Client: Which surface of the target does this antibody Fv cover?

Consultant: A patch of helices, loops and nearby strands on a GNAT family acetyltransferase from Alphaproteobacteria, where hydrophobic side chains lie among charged ones. Every structure and outcome here is a computational prediction, not an assay result.

Client: The target sequence is: MSKIRRAVPDDLEALYRISVQTGHLGREASHLYADYKMMGHIYSAPYLKFSPQLSYVIERQNQVVGYCVGTIDTIEFEEVLESQWWPSLRQKYPLPEEETRSTWTAEERRCQMIHFPEKTPEQISIGFPAHLHMNLLPVIQGQGMGAQLLDKWLQEATRYEVAAVHVGANAKNARAIRFWQKQGFSKLDAPASRTAWMGRFMPP

The starting design is: VH: QVQLVQSGAEVKKPGASVKVSCKAFGYNFLRYNMHWVRQAPGQGLEWVGWINSFLGYTKYAQKFQGRVTMTRDTSISTAYMELSRLRSDDTAVYYCARLKKVYFKFSLDVWGQGTMVTVSS VL: DIQMTQSPSSVSASVGDRVTIACRASQDIDDFLNWYQQRPGKAPQLLIYAADNLQSGVPSRFSGSGSGTDFTLTINSLQPEDFATYYCQQYYSQPYTFGGGTKLEIK

Backbone model:
Amino acid sequence: MSKIRRAVPDDLEALYRISVQTGHLGREASHLYADYKMMGHIYSAPYLKFSPQLSYVIERQNQVVGYCVGTIDTIEFEEVLESQWWPSLRQKYPLPEEETRSTWTAEERRCQMIHFPEKTPEQISIGFPAHLHMNLLPVIQGQGMGAQLLDKWLQEATRYEVAAVHVGANAKNARAIRFWQKQGFSKLDAPASRTAWMGRFMPP
Amino acid sequence: QVQLVQSGAEVKKPGASVKVSCKAFGYNFLRYNMHWVRQAPGQGLEWVGWINSFLGYTKYAQKFQGRVTMTRDTSISTAYMELSRLRSDDTAVYYCARLKKVYFKFSLDVWGQGTMVTVSS
Amino acid sequence: DIQMTQSPSSVSASVGDRVTIACRASQDIDDFLNWYQQRPGKAPQLLIYAADNLQSGVPSRFSGSGSGTDFTLTINSLQPEDFATYYCQQYYSQPYTFGGGTKLEIK
Repeated sequence: MSKIRRAVPDDLEALYRISVQTGHLGREASHLYADYKMMGHIYSAPYLKFSPQLSYVIERQNQVVGYCVGTIDTIEFEEVLESQWWPSLRQKYPLPEEETRSTWTAEERRCQMIHFPEKTPEQISIGFPAHLHMNLLPVIQGQGMGAQLLDKWLQEATRYEVAAVHVGANAKNARAIRFWQKQGFSKLDAPASRTAWMGRFMPP
Repeated sequence: QVQLVQSGAEVKKPGASVKVSCKAFGYNFLRYNMHWVRQAPGQGLEWVGWINSFLGYTKYAQKFQGRVTMTRDTSISTAYMELSRLRSDDTAVYYCARLKKVYFKFSLDVWGQGTMVTVSS
Repeated sequence: DIQMTQSPSSVSASVGDRVTIACRASQDIDDFLNWYQQRPGKAPQLLIYAADNLQSGVPSRFSGSGSGTDFTLTINSLQPEDFATYYCQQYYSQPYTFGGGTKLEIK
């Protein structure tokens, strides 16, 4: 029996674990990271800390097997991360040398992202101010649970006067892009990048 | 300096329409929702609705649904509220106010000076 | 709709007094409550947001408290410039509603 609920502080470890277990185009990435927390530092953990109101998990047999986390104001959230989240991580994770970029490991690429996080294009952050990240372990995939978890998140977000939400997907991840399209997201006009920006209006 | 400047007072007859403007200065107009609140003479404050400045999405109090239209012109950082089929009990000062969000804490932190709309026969 | 009831509707007090204004919501609104000050002939100004957070530039003699259904605005050591009407406002659900106001008169 699967259950969707608000995340609590004790779920933090599960968020870190799921992030790395889905961290390679949606697939297992634990073998690419000596530090299993790298993906969660970027894509999940800060949302539980600064945006607990919009942090949801799905349980199966008392195990957290998926999450949907996000925030209502991307510009403000990126500022909070710069003041309260990134500084300590930058001390812990050194910036890799630029001249070796062609040989950077997955972990080194994430270290670079911690030092120079991708800023959301301004037109997207203004027009679609909310954003989210969602990942499900394989055991719960393919059963409509992703759509249900997203719907719970979207319904809660409407309480906060949000008209629209965006997601960023790896532009090479066709499966994720199709999933978001099925959930009512459309590609947004933005400068070319590795990220496919997609957005939708909030439900009524 | 952040401010909202509204159009001048209006006198209207019952059945007419009025359109009040609210021009924003000193901040990114597109980033903040704009609310409209009215105050009848000697009375309290009554929420009318809000508009998303970037997308133009609106929400209205049910009392005004069908009579109010909120719009904006992003090129001049201006919001508008139009109220149709005016009645004498629509006589009020109409305020625009910017919604400030700090995380999940919302407030109307900057208000226009108000526009008096008088509906008399 | 969530009804907001303020009490008292008016109060007279002297400079230096402590004044307490109450606001009651018709249902649990958590801490989703703001306080506004409106001086005669002026637009409202934000005083307190999320029940107990003081807006920047507001004197520390103002404070808010409460959660759920019962909220209080307190003015310690009343000053002459505090002559105004005070409104609470819920932002828990639309339509966003205001209390009826409390008119504070300085003796």

Consultant: I mark the antibody's heavy and light chains HC and LC; residues without a prefix are the target's. Numbering is sequential along each chain, not by an antibody scheme. The template is the best design so far.

Client: Briefly, what do HC L99P, HC F104M and LC Y96F do to binding?

Consultant: They are predicted to impair it greatly. In the template, HC F104 in CDR-H3 rests against S51, Q53, L54, I72 and Y160, while HC L99 touches E161 and LC Y96 hydrogen-bonds to it. The candidate has no reliable pose. Losing the tyrosine hydroxyl or constraining the loop with proline could hurt, but the effects cannot be separated.

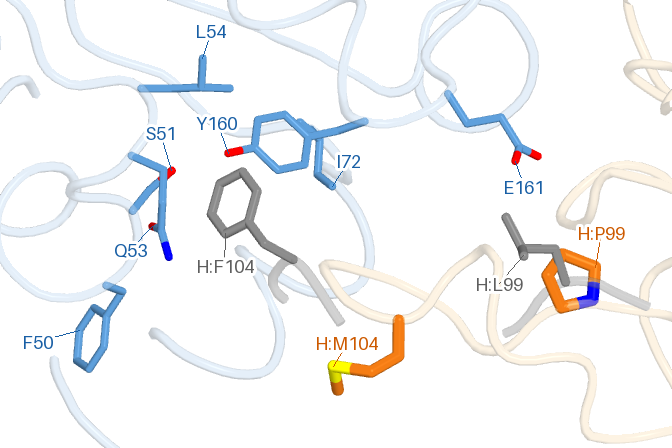
HC F104M and HC L99P overlaid on the template's pose near L54, I72, Y160 and E161, with old side chains gray, new ones orange and target residues blue. Throughout, dashed lines are the polar contacts of just the one model drawn; the text follows the consensus of the predictions, so the two can differ.

Client: Characterise the outcome of HC W50N with LC Y96L.

Consultant: Impaired binding is predicted. HC W50 lies against E161, and LC Y96 hydrogen-bonds to it. The new contacts are uncertain, but replacing these rings with smaller side chains plausibly leaves that glutamate less well enclosed.

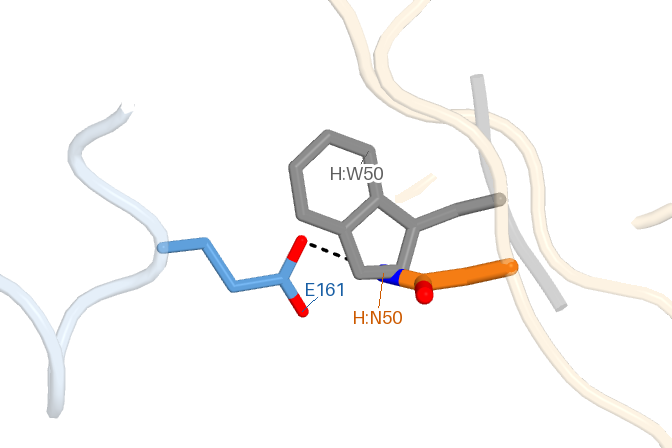
HC W50N beside E161.

Client: How do HC L30D and HC F104S affect the thermodynamic favourability of binding?

Consultant: It is predicted to fall sharply. HC L30 only grazes I126, whereas HC F104 covers the patch around L54 and I72. I suspect small, polar serine serves that patch poorly, though the candidate cannot be placed reliably and the aspartate may contribute.

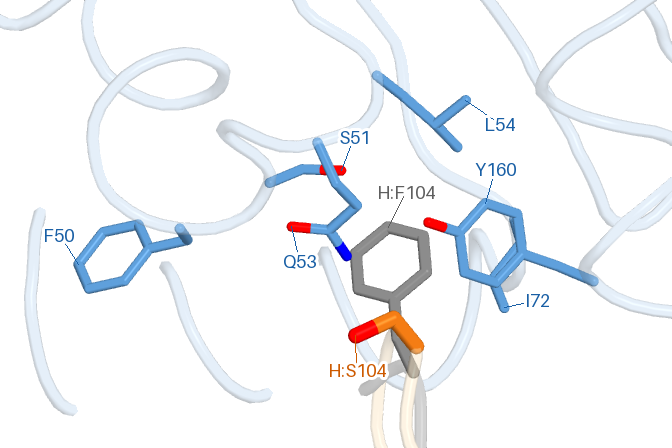
HC F104S among S51, Q53, L54, I72 and Y160.

Client: In brief, HC K101R with HC F104N?

Consultant: They greatly impair predicted binding. HC K101 hydrogen-bonds to the backbone of E161, where bulkier arginine may not fit, and asparagine again puts a polar group at HC 104. Without a dependable pose, either explanation remains open.

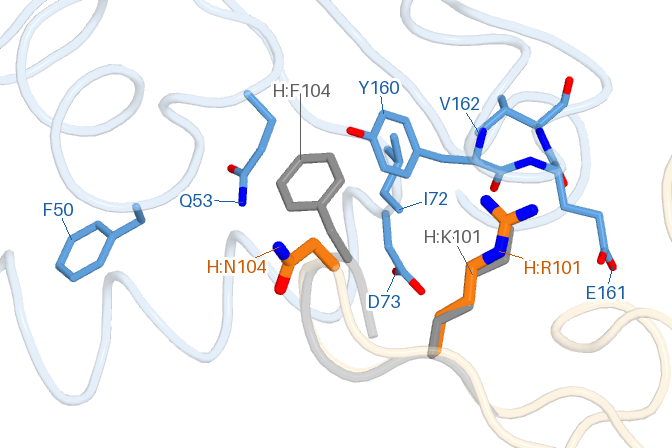
HC F104N and HC K101R overlaid on the template's pose near Q53, I72, Y160 and E161.

Client: How would you characterise HC L30N with HC N33G?

Consultant: Much weaker predicted binding. HC L30 is peripheral, but HC N33 in CDR-H1 hydrogen-bonds to the side chain and backbone of E161. Glycine has no side chain for that job. This is a plausible cause, although the mutations come together and the new arrangement is unresolved.

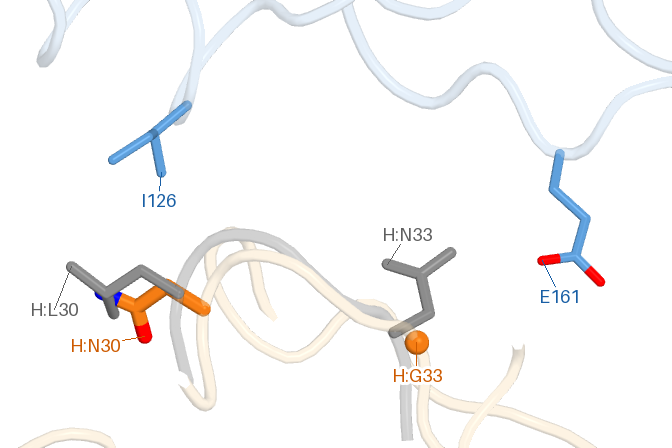
HC N33G and HC L30N with I126 and E161.

Client: What happens to favourability with HC L55Y and LC F32Y?

Consultant: It is predicted to rise greatly, and this candidate becomes the template. HC L55 in CDR-H2 lies against G127 and F201. Tyrosine keeps those contacts, adds A163 and hydrogen-bonds to the G127 backbone. LC Y32 only skims R159 and Y160, where phenylalanine sits closer. Elsewhere, HC Y103 gains a hydrogen bond to Q84 and HC N52 leaves A163. The contacts suggest a benefit from combining a ring and a hydroxyl at HC 55, but neither mutation is isolated.

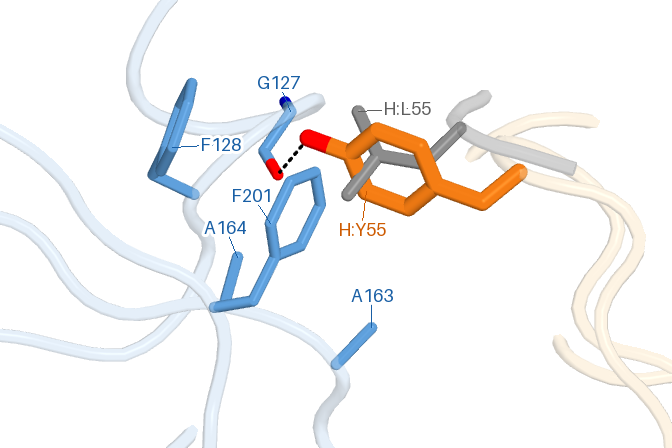
HC L55Y near G127, A163 and F201.

Client: Briefly, HC F104L and binding?

Consultant: Little predicted effect, so the template stays. Leucine touches the same residues as phenylalanine, suggesting that this patch does not require an aromatic ring. HC K101 gains contact with I72, and LC Y32 and LC Y92 gain hydrogen bonds, while HC Y103 loses its backbone bond to E76.

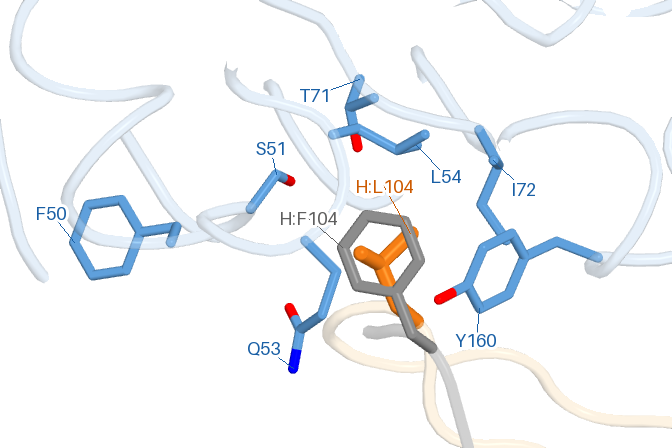
HC F104L among S51, Q53, L54, I72 and Y160.

Client: Describe the outcome of HC L99K.

Consultant: Impaired binding, by prediction. Leucine only brushes E161 in this template, and lysine forms a salt bridge with it. However, HC K101 loses its hydrogen bonds to the backbones of Y160 and E161. The new charge pair apparently fails to repay that disruption.

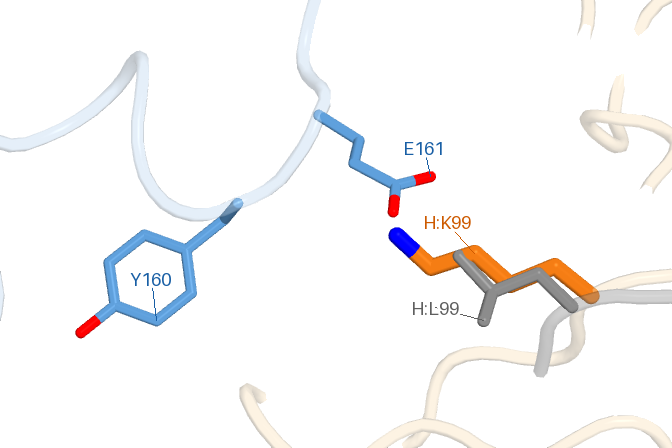
HC L99K beside Y160 and E161.

Client: How is favourability affected by LC Y92Q?

Consultant: It is predicted to stay about level, and the mutation is not kept. Glutamine replaces a glancing contact with R159 by a hydrogen bond. Such a bond may add little because both partners must give up bonds to water.

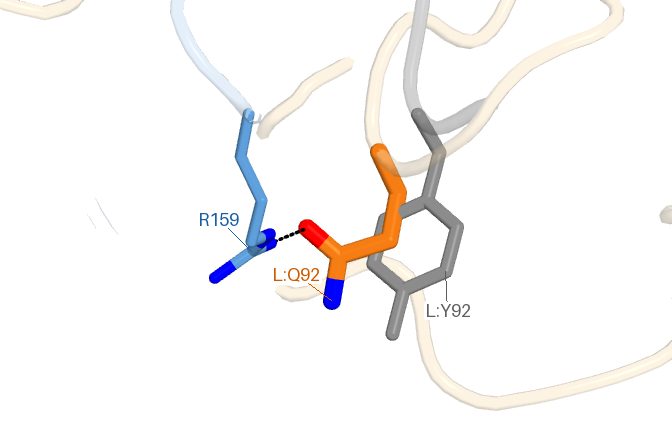
LC Y92Q beside R159.

Client: In short, HC R31M with HC N33I?

Consultant: They severely impair predicted binding. HC R31 forms a salt bridge with D73 and leans on I75, while HC N33 holds E161. No trustworthy pose emerges, but methionine lacks the charge and isoleucine the amide, so either loss could matter.

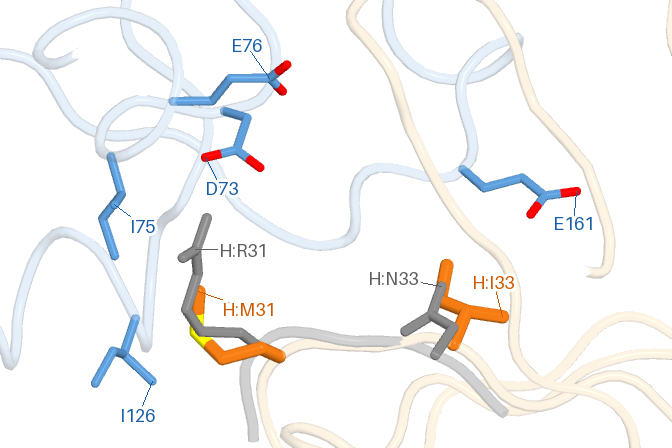
HC R31M and HC N33I near D73, I75 and E161.

Client: Characterise HC N33A alone.

Consultant: Weaker predicted binding. Alanine loses the hydrogen bonds to E161 and makes no lasting contact. HC H35 also loses its bond to E161, although LC Y96 now presses against that residue. This isolates the value of HC N33, which seems to organise a network around the glutamate.

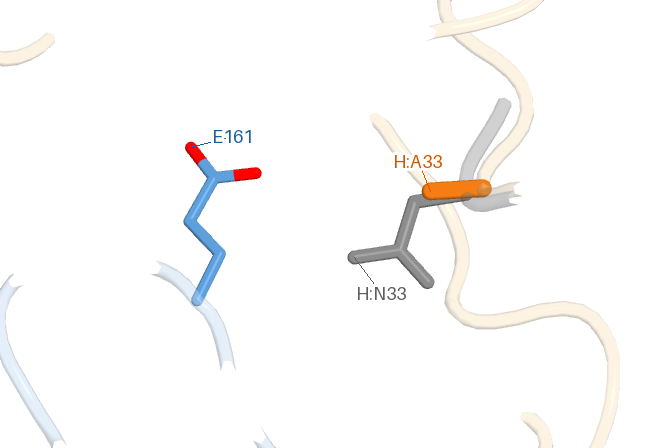
HC N33A beside E161.

Client: Does LC Y32V alter how favourable binding is?

Consultant: It is essentially unaffected in the prediction, and the template stays. Valine gives up tyrosine's faint contacts with R159 and Y160, while LC Y91 gains packing and a hydrogen bond with E161. Either the ring matters little or that adjustment compensates.

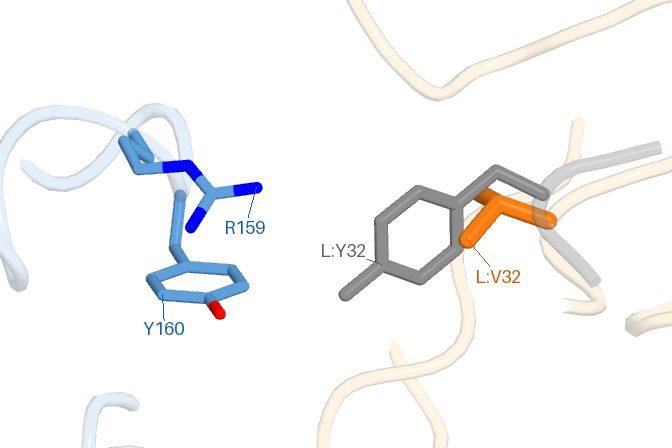
LC Y32V near R159 and Y160.

Client: Briefly, what does HC Y103R do to binding?

Consultant: It improves predicted binding and enters the template. Tyrosine touches F50 and V80 and hydrogen-bonds to Q84. Arginine gives up F50 and Q84, retains V80 and the bond from its own backbone to E76, and adds a salt bridge with E76. Its long stem and positive tip appear to suit a helix offering both hydrophobic and acidic surface.

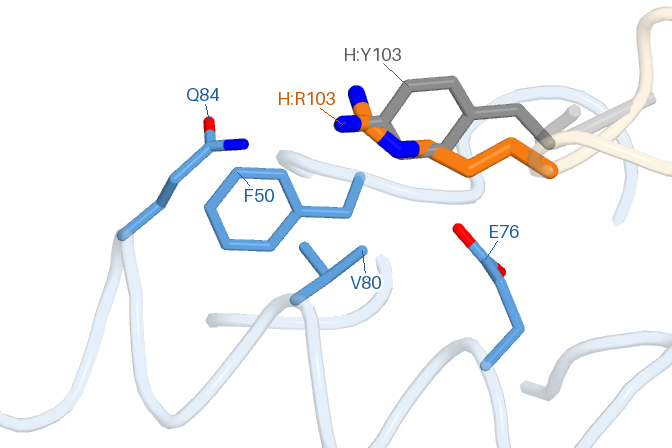
HC Y103R with F50, E76, V80 and Q84.

Client: What is the binding outcome of HC F106Y?

Consultant: Impaired binding is expected. Tyrosine keeps phenylalanine's contacts with I72 and Y160 and adds a hydrogen bond to the Y160 backbone, but loses E161. HC Y55 also loses contact with A164. Accommodating the hydroxyl may cost more than its bond returns.

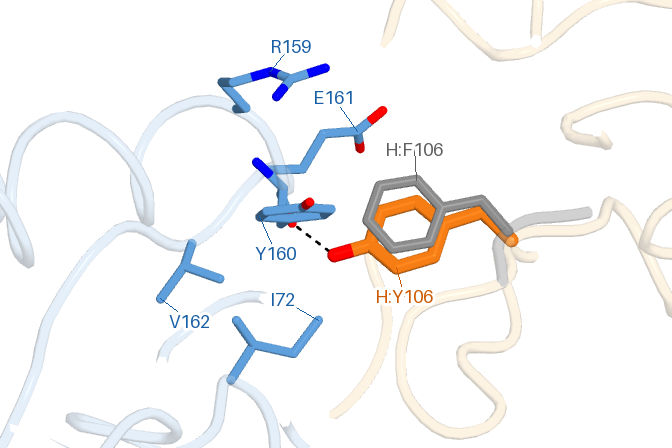
HC F106Y near I72, Y160 and E161.

Client: How does favourability respond to HC V102R, HC F104V and HC F106L?

Consultant: It is predicted to go up substantially, making this the template. HC R102, like the valine it replaces, hardly reaches E76. HC V104 retains Q53, L54 and Y160 but leaves S51 and I72, and HC L106 retains only Y160. Meanwhile, HC K101 settles against I72 and HC R103 against E76 and F77, while HC Y55 loses A164. Smaller hydrophobic residues may let the loop seat better, but the contacts do not fully explain so large a gain, and no single mutation can take the credit.

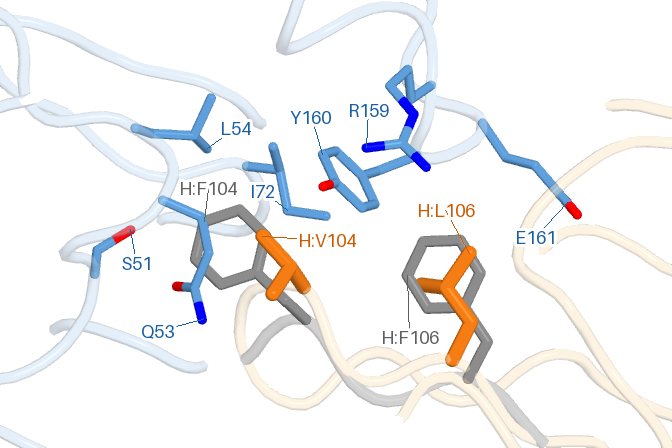
HC F104V and HC F106L near Q53, L54, I72, Y160 and E161.

Client: Which design is best overall?

Consultant: That one, with far better predicted binding than the start and a confidently modelled interface. It carries HC L55Y, HC V102R, HC Y103R, HC F104V, HC F106L and LC F32Y.

Its sequence is: VH: QVQLVQSGAEVKKPGASVKVSCKAFGYNFLRYNMHWVRQAPGQGLEWVGWINSFYGYTKYAQKFQGRVTMTRDTSISTAYMELSRLRSDDTAVYYCARLKKRRVKLSLDVWGQGTMVTVSS VL: DIQMTQSPSSVSASVGDRVTIACRASQDIDDYLNWYQQRPGKAPQLLIYAADNLQSGVPSRFSGSGSGTDFTLTINSLQPEDFATYYCQQYYSQPYTFGGGTKLEIK

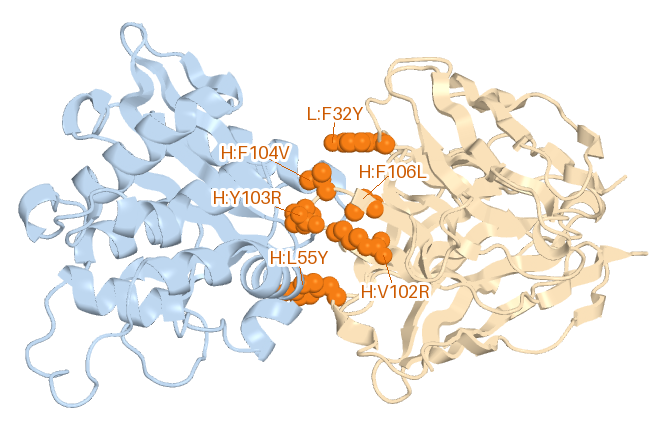
The whole final complex, with the target pale blue, the binder pale orange and side chains that differ from the start as orange spheres.

Client: What does this target want from a binder?

Consultant: The predictions favour enclosing E161, with hydrogen bonds from HC N33, HC H35 and LC Y96, packing from HC W50 and HC L99, and HC K101 reaching the target backbone. They favour positive side chains facing D73 and E76, as HC R31 and HC R103 provide. Hydrophobic residues suit HC 104 and HC 106 beside Y160, where valine and leucine do well in combination with HC R102. Around G127, the best design uses the rings of HC F54 and HC Y55, the latter also bonding to the backbone. LC 32 and LC 92 appear more tolerant.

The predictions argue against stripping away the partners of E161 and, less certainly because other mutations accompany them, against polar residues at HC 104. They also disfavour lysine at HC 99 and tyrosine at HC 106, where a new salt bridge or hydrogen bond comes at the expense of existing contacts.